Biochemist: A tryptophan sits on a loop of our target, a ricin B lectin domain-containing protein from Agaricomycetes. The candidate partner is a 92-residue minibinder.

Target sequence: MVNSGSTYIFVNEKAGTVADLSGGDNKSIIGYENHNGDNQKWHAEQQGENFTFKNVATGQYLGIEGEPGENTPVVVVDHPFEWHVTQDDESWRLWVPGTKYNMDLSDHGNPTPGTPVTLWGKWAAGRNQCWRLQDGECIPPQMTDDGLTV

Starting binder: MKLEPLKAKIIIVKDKNGKDREVLMGEFIDLLDPGEPPVNAAFAIEMKDGERKLRELDEEEVEDPDLFHQKIREIVKDPNSKFDDPELRNQL

Predicted structure:
Amino acid sequence: MVNSGSTYIFVNEKAGTVADLSGGDNKSIIGYENHNGDNQKWHAEQQGENFTFKNVATGQYLGIEGEPGENTPVVVVDHPFEWHVTQDDESWRLWVPGTKYNMDLSDHGNPTPGTPVTLWGKWAAGRNQCWRLQDGECIPPQMTDDGLTV
Amino acid sequence: MKLEPLKAKIIIVKDKNGKDREVLMGEFIDLLDPGEPPVNAAFAIEMKDGERKLRELDEEEVEDPDLFHQKIREIVKDPNSKFDDPELRNQL
Repeated sequence: MVNSGSTYIFVNEKAGTVADLSGGDNKSIIGYENHNGDNQKWHAEQQGENFTFKNVATGQYLGIEGEPGENTPVVVVDHPFEWHVTQDDESWRLWVPGTKYNMDLSDHGNPTPGTPVTLWGKWAAGRNQCWRLQDGECIPPQMTDDGLTV
Repeated sequence: MKLEPLKAKIIIVKDKNGKDREVLMGEFIDLLDPGEPPVNAAFAIEMKDGERKLRELDEEEVEDPDLFHQKIREIVKDPNSKFDDPELRNQL
């Protein structure tokens, strides 16, 4: 289950790269090798049955601009954007709610850094559309006054 | 997974060795997940012990994955896409 209030790195199941806010244009989401950067970390907040994902580096939200469709770029936006999250085996798919489009590492899951993350219709064998949501930072729980963890 | 075909056909595709393969491909409903939108899928048709068997086909097995997905989109858009093969349908 995706946990509200947790921070995640999205590891593409096929490529092993992570969803990365590009430093090149500060807008596009690309596949990139994990370097534990804040631009590769996404803070999840639950919104009813959906989730928002806020980039730790910039505070912008994972989303799209314009109408969802095949090959629509996944980008950051300045307003909350909701994703419907479903489990597929041990990984997760992120959907634009009410549509057939889920988050897809383009070019068939090409592991080359810079490969765009886009929307695509679900492909049943498409492990490039499946993301492991890995804890973005593992800090042991510690109790402080009123339960604050450092 | 239990699939009901919406727009699907059997076509010939080339595998990554350039060999022709019979493939059932198209758009299906996942009956075990009725709230989910239709999904694209493809299955190789293979002979095993004298019977035709479906095996889920991954794009990594085909010569041209872009063309492969283009053919799926063409099949899905064609209102006449159907297949009439009870033996194969029962395997979905």

How are the substitutions judged?

Structural biologist: Each is compared with the working design, the best so far. Both the structures and the changes in binding are computed, and none is measured.

Biochemist: If D66->A were made in the binder, would binding suffer?

Structural biologist: Yes, it is predicted to suffer. This removes an acid from the binder's helix, but neither version docks reliably, so contacts cannot explain it. We keep the start.

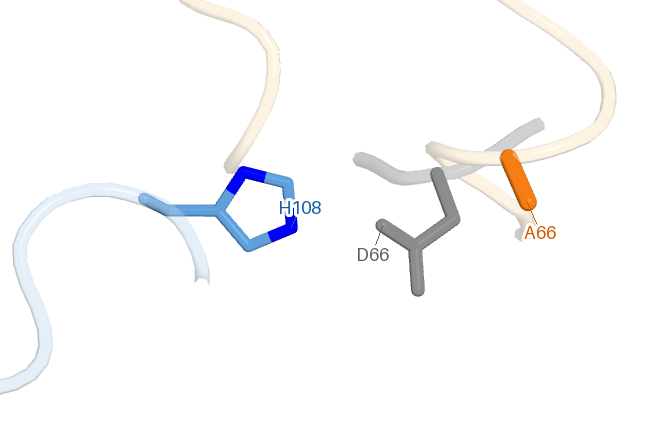
D66->A near target H108, with the old side chain gray, the new one orange and target residues blue. Here and below, any dashes link polar atoms that lie close in one sampled model; the text follows the consensus of the predictions, so the two can differ.

Biochemist: Is binding enhanced by P65->S?

Structural biologist: No, predicted binding is diminished. Serine is more flexible than the proline at this helix position, but with both placements uncertain, the cause stays open. Proline remains.

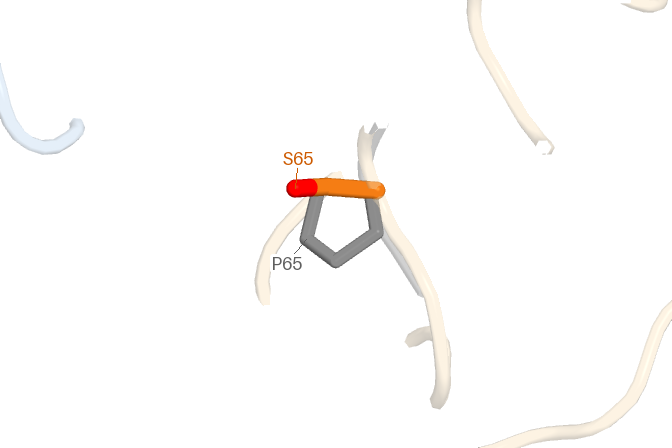
P65->S, with the old binder laid onto the new pose and no target residue close enough to draw.

Biochemist: Does combining E36->V, A42->W and E56->F gain or lose affinity?

Structural biologist: It loses predicted affinity. These put hydrophobic side chains in a loop, the third strand and the fourth strand, respectively. There is still no trustworthy pose, and no single substitution can be blamed. All are dropped.

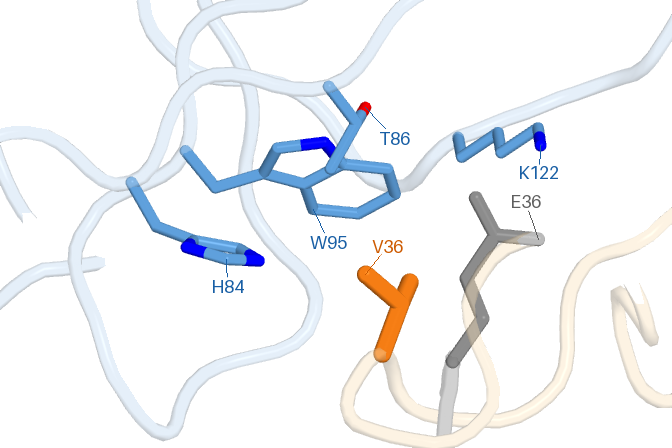
E36->V with target H84, T86, W95 and K122.

Biochemist: Is E56->L a poorer binder than the working design?

Structural biologist: No, it is predicted to be far better. The binder now takes a definite position, with L56 on its fourth strand grazing target A124 and A125. Those alanines offer methyl groups and no charged side chain, so leucine plausibly suits them better than glutamate, though such light contact hardly explains the whole gain. This becomes the working design.

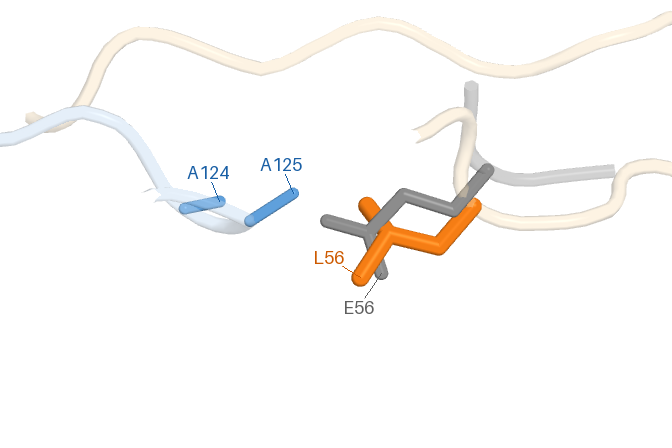
E56->L with target A124 and A125.

Biochemist: Would ordering D33->K give me a better binder than I have now?

Structural biologist: Yes, a better one is expected. The aspartate in this binder loop has no lasting partner, whereas lysine forms a salt bridge with target D88. It also approaches the positive target K122, but the attraction apparently outweighs that repulsion. We carry it forward.

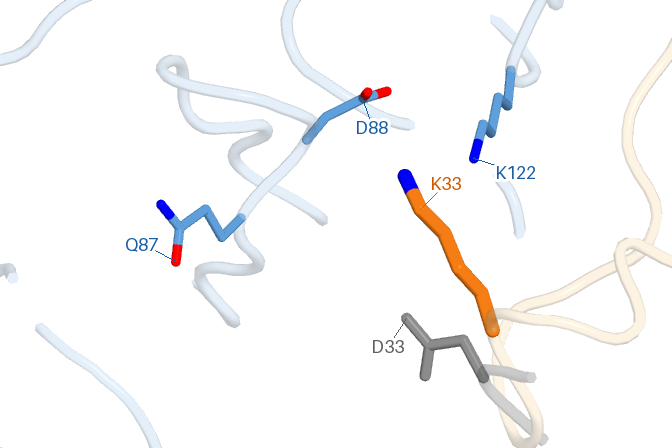
D33->K with target Q87, D88 and K122.

Biochemist: If I72->A were made, would binding suffer?

Structural biologist: No, modelled binding actually improves. Both side chains rest against target W123 from the helix. With alanine, binder A42 eases off that ring, while binder N40 gains contact with it and a hydrogen bond to the backbone of target K122. Binder L56 also settles against target A124. The smaller residue may let the target loop seat more snugly. A72 stays.

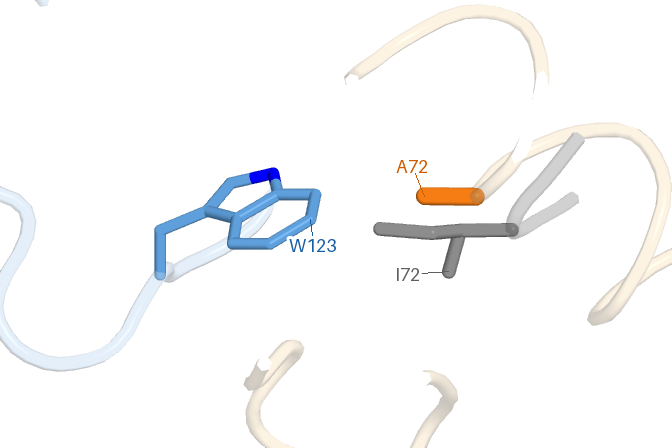
I72->A with target W123.

Biochemist: Is binding enhanced by reverting with L56->E?

Structural biologist: No, it is diminished in the prediction. Leucine lies against both target A124 and A125. Glutamate touches A125 and hydrogen-bonds to its backbone, but gives up A124. The new bond probably cannot repay the lost packing and the cost of drawing a charge away from water. Leucine stays.

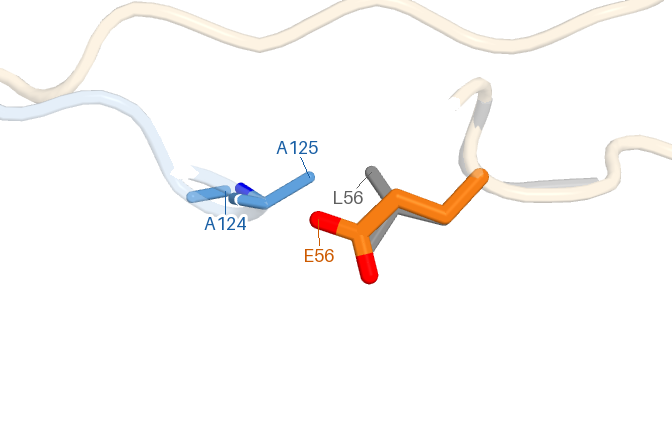
L56->E with target A124 and A125.

Biochemist: Does L56->Y gain or lose affinity?

Structural biologist: It loses a great deal of computed affinity. Tyrosine holds on to target A124 but not A125, and binder M1 loses its own contact with A124. The rigid ring seems a poor fit for a spot that leucine fills, so we discard it.

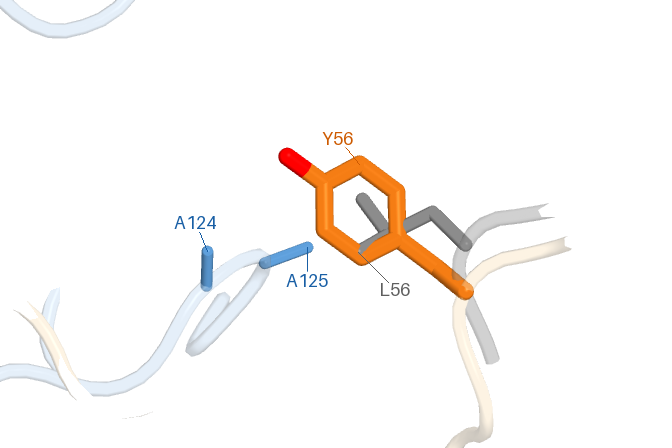
L56->Y with target A124 and A125.

Biochemist: Is A41->I a poorer binder?

Structural biologist: Yes, it is predicted to be poorer. On the third strand, either residue only brushes target W123 and A124, and again binder M1 comes away from A124. The extra bulk may nudge its neighbours without adding useful packing. We keep alanine.

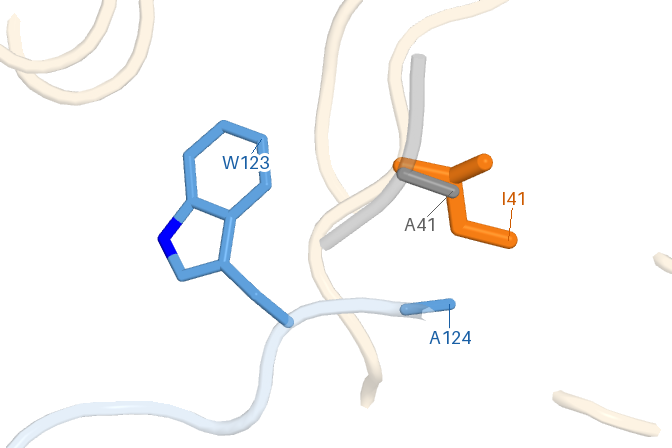
A41->I with target W123 and A124.

Biochemist: Would ordering E60->R give me a better binder?

Structural biologist: No, expect a worse one. The binder's loop glutamate lies against target K14, and arginine puts a positive charge beside that lysine. Repulsion is the likely cost, and the working design is unchanged.

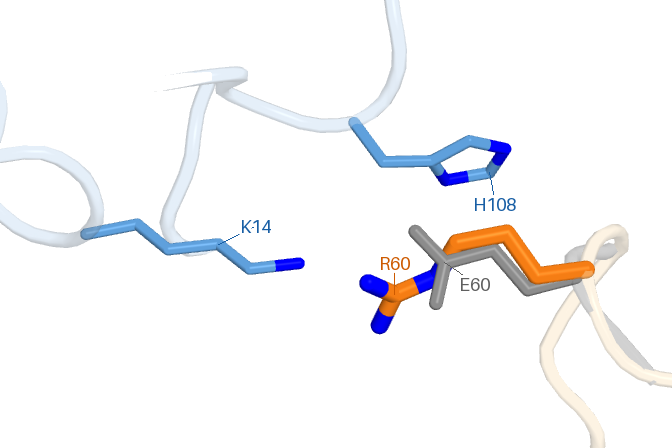
E60->R with target K14 and H108, the old binder laid onto the new pose.

Biochemist: If A41->E were made, would binding suffer?

Structural biologist: Yes, predicted binding suffers badly. Alanine sits at the edge of target W123 and A124, but with glutamate the binder can no longer be placed reliably. That leaves no contacts to interpret, although together with the isoleucine round it suggests this position needs to stay small. Alanine remains.

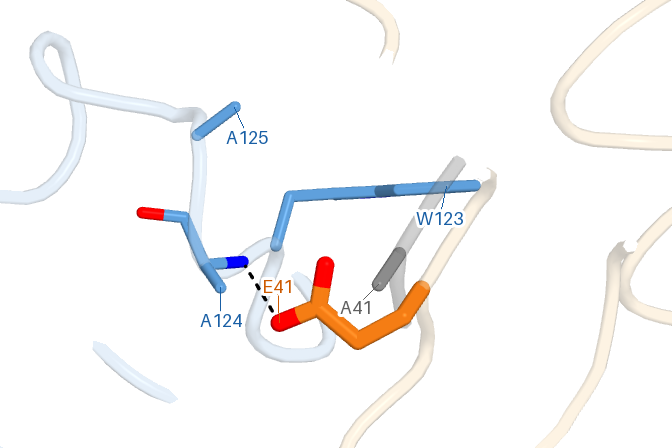
A41->E with target W123, A124 and A125.

Biochemist: Is binding enhanced by E60->D?

Structural biologist: Yes, the model has it enhanced. Glutamate merely leans on target K14, while aspartate forms a salt bridge with it. The charge is the same, so the shorter side chain presumably positions its carboxylate better. D60 joins the working design.

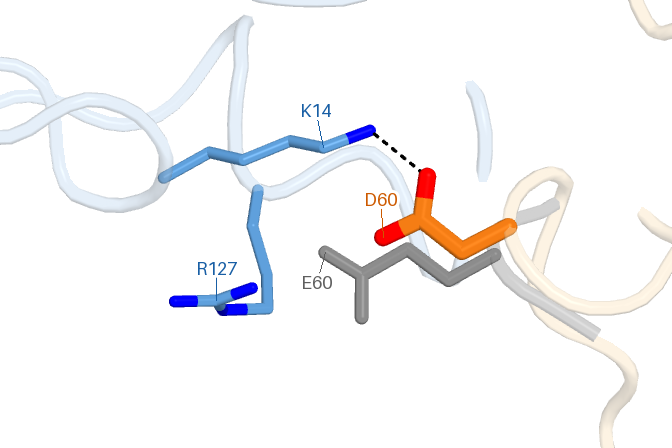
E60->D with target K14 and R127.

Biochemist: Does A42->I gain or lose affinity?

Structural biologist: It loses predicted affinity. Alanine on the third strand only skims target W123. Isoleucine presses against it, but binder F68 loses its contact with the ring. That looks like a poor exchange, even with a new salt bridge between binder D58 and target R127. We leave it out.

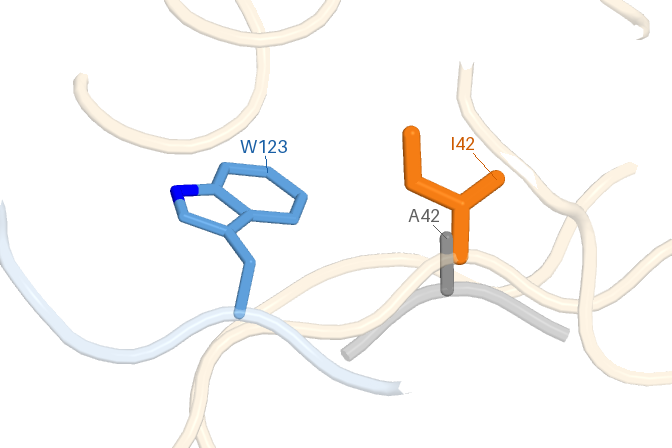
A42->I with target W123.

Biochemist: Is the variant with I11->V, E59->V and K77->E a poorer binder?

Structural biologist: No, it is computed to be better. Binder positions 11, on the first strand, and 77, on the helix, have no persistent target contact before or after. In the loop, V59 keeps glutamate's packing against target H108, but gives up a hydrogen bond to it and a salt bridge with target K14. Binder D66 also loses its hydrogen bond to H108. Those losses don't explain the gain, and this round isolates no single substitution. All three go forward.

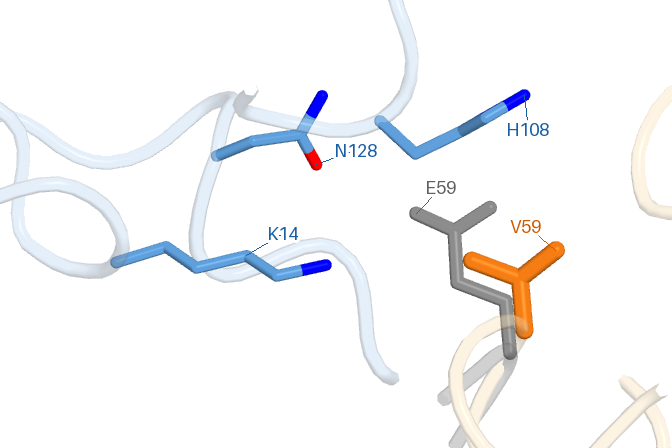
E59->V with target K14, H108 and N128.

Biochemist: Would ordering A42->F give me a better binder?

Structural biologist: No, a far worse one is predicted. Phenylalanine makes fuller contact with target W123 than alanine does, and binder D66 regains its hydrogen bond to target H108. But binder F68 again parts from the tryptophan, which suggests crowding. We keep alanine.

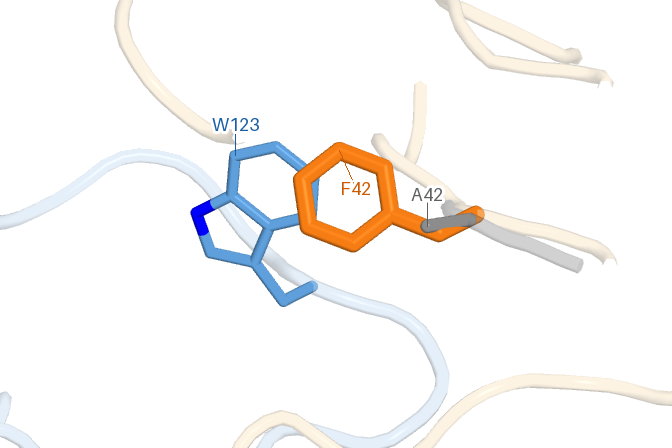
A42->F with target W123.

Biochemist: If A42->V were made, would binding suffer?

Structural biologist: Yes, modelled binding suffers greatly. Valine also meets target W123 more fully than alanine, yet here binder F68 keeps its contact. Losing that contact therefore cannot explain every result at this position. Perhaps any added bulk disturbs how the tryptophan sits, though the contacts don't show why valine costs so much. A42 stays.

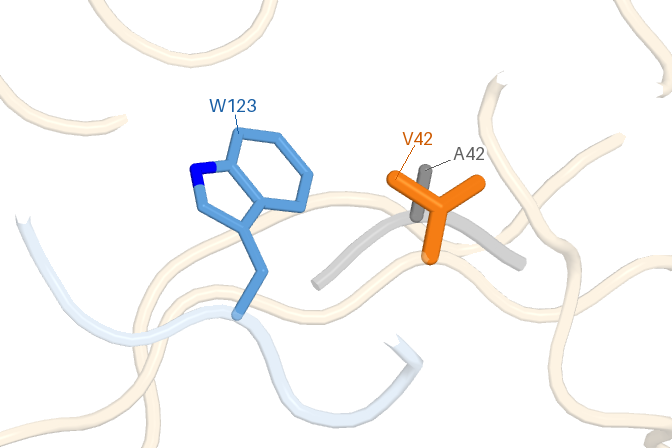
A42->V with target W123.

Biochemist: Which design comes out best overall?

Structural biologist: The one carrying I11->V, D33->K, E56->L, E59->V, E60->D, I72->A and K77->E. It is predicted to bind far better than the start, with a confidently modelled interface.

Its sequence: MKLEPLKAKIVIVKDKNGKDREVLMGEFIDLLKPGEPPVNAAFAIEMKDGERKLRLLDVDEVEDPDLFHQKAREIVEDPNSKFDDPELRNQL

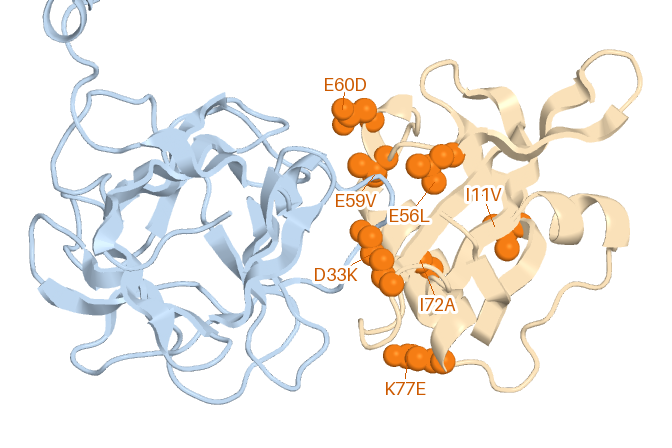
The whole final complex, with the target pale blue, the binder pale orange and side chains that differ from the start as orange spheres.

Biochemist: So what does this target want from a binder?

Structural biologist: The predictions favor a close fit around target W123, supplied by binder V39, N40, F68, H69 and a small A72. N40 also makes backbone hydrogen bonds with target K122 and A124. A medium-sized aliphatic residue, binder L56, covers target A124 and A125, with binder M1 alongside. Further packing comes from binder P37 against target W95 and K100, and binder V59 and P65 against target H108.

Around that core, they favor complementary charges: binder K33 with target D88, binder E36 with target K122, and the short acid of binder D60 with target K14. On the binder, they argue against enlarging the alanines at 41 and 42, putting glutamate or tyrosine at 56, or placing a positive charge at 60. Near the tryptophan, leaving room appears to matter as much as making contact.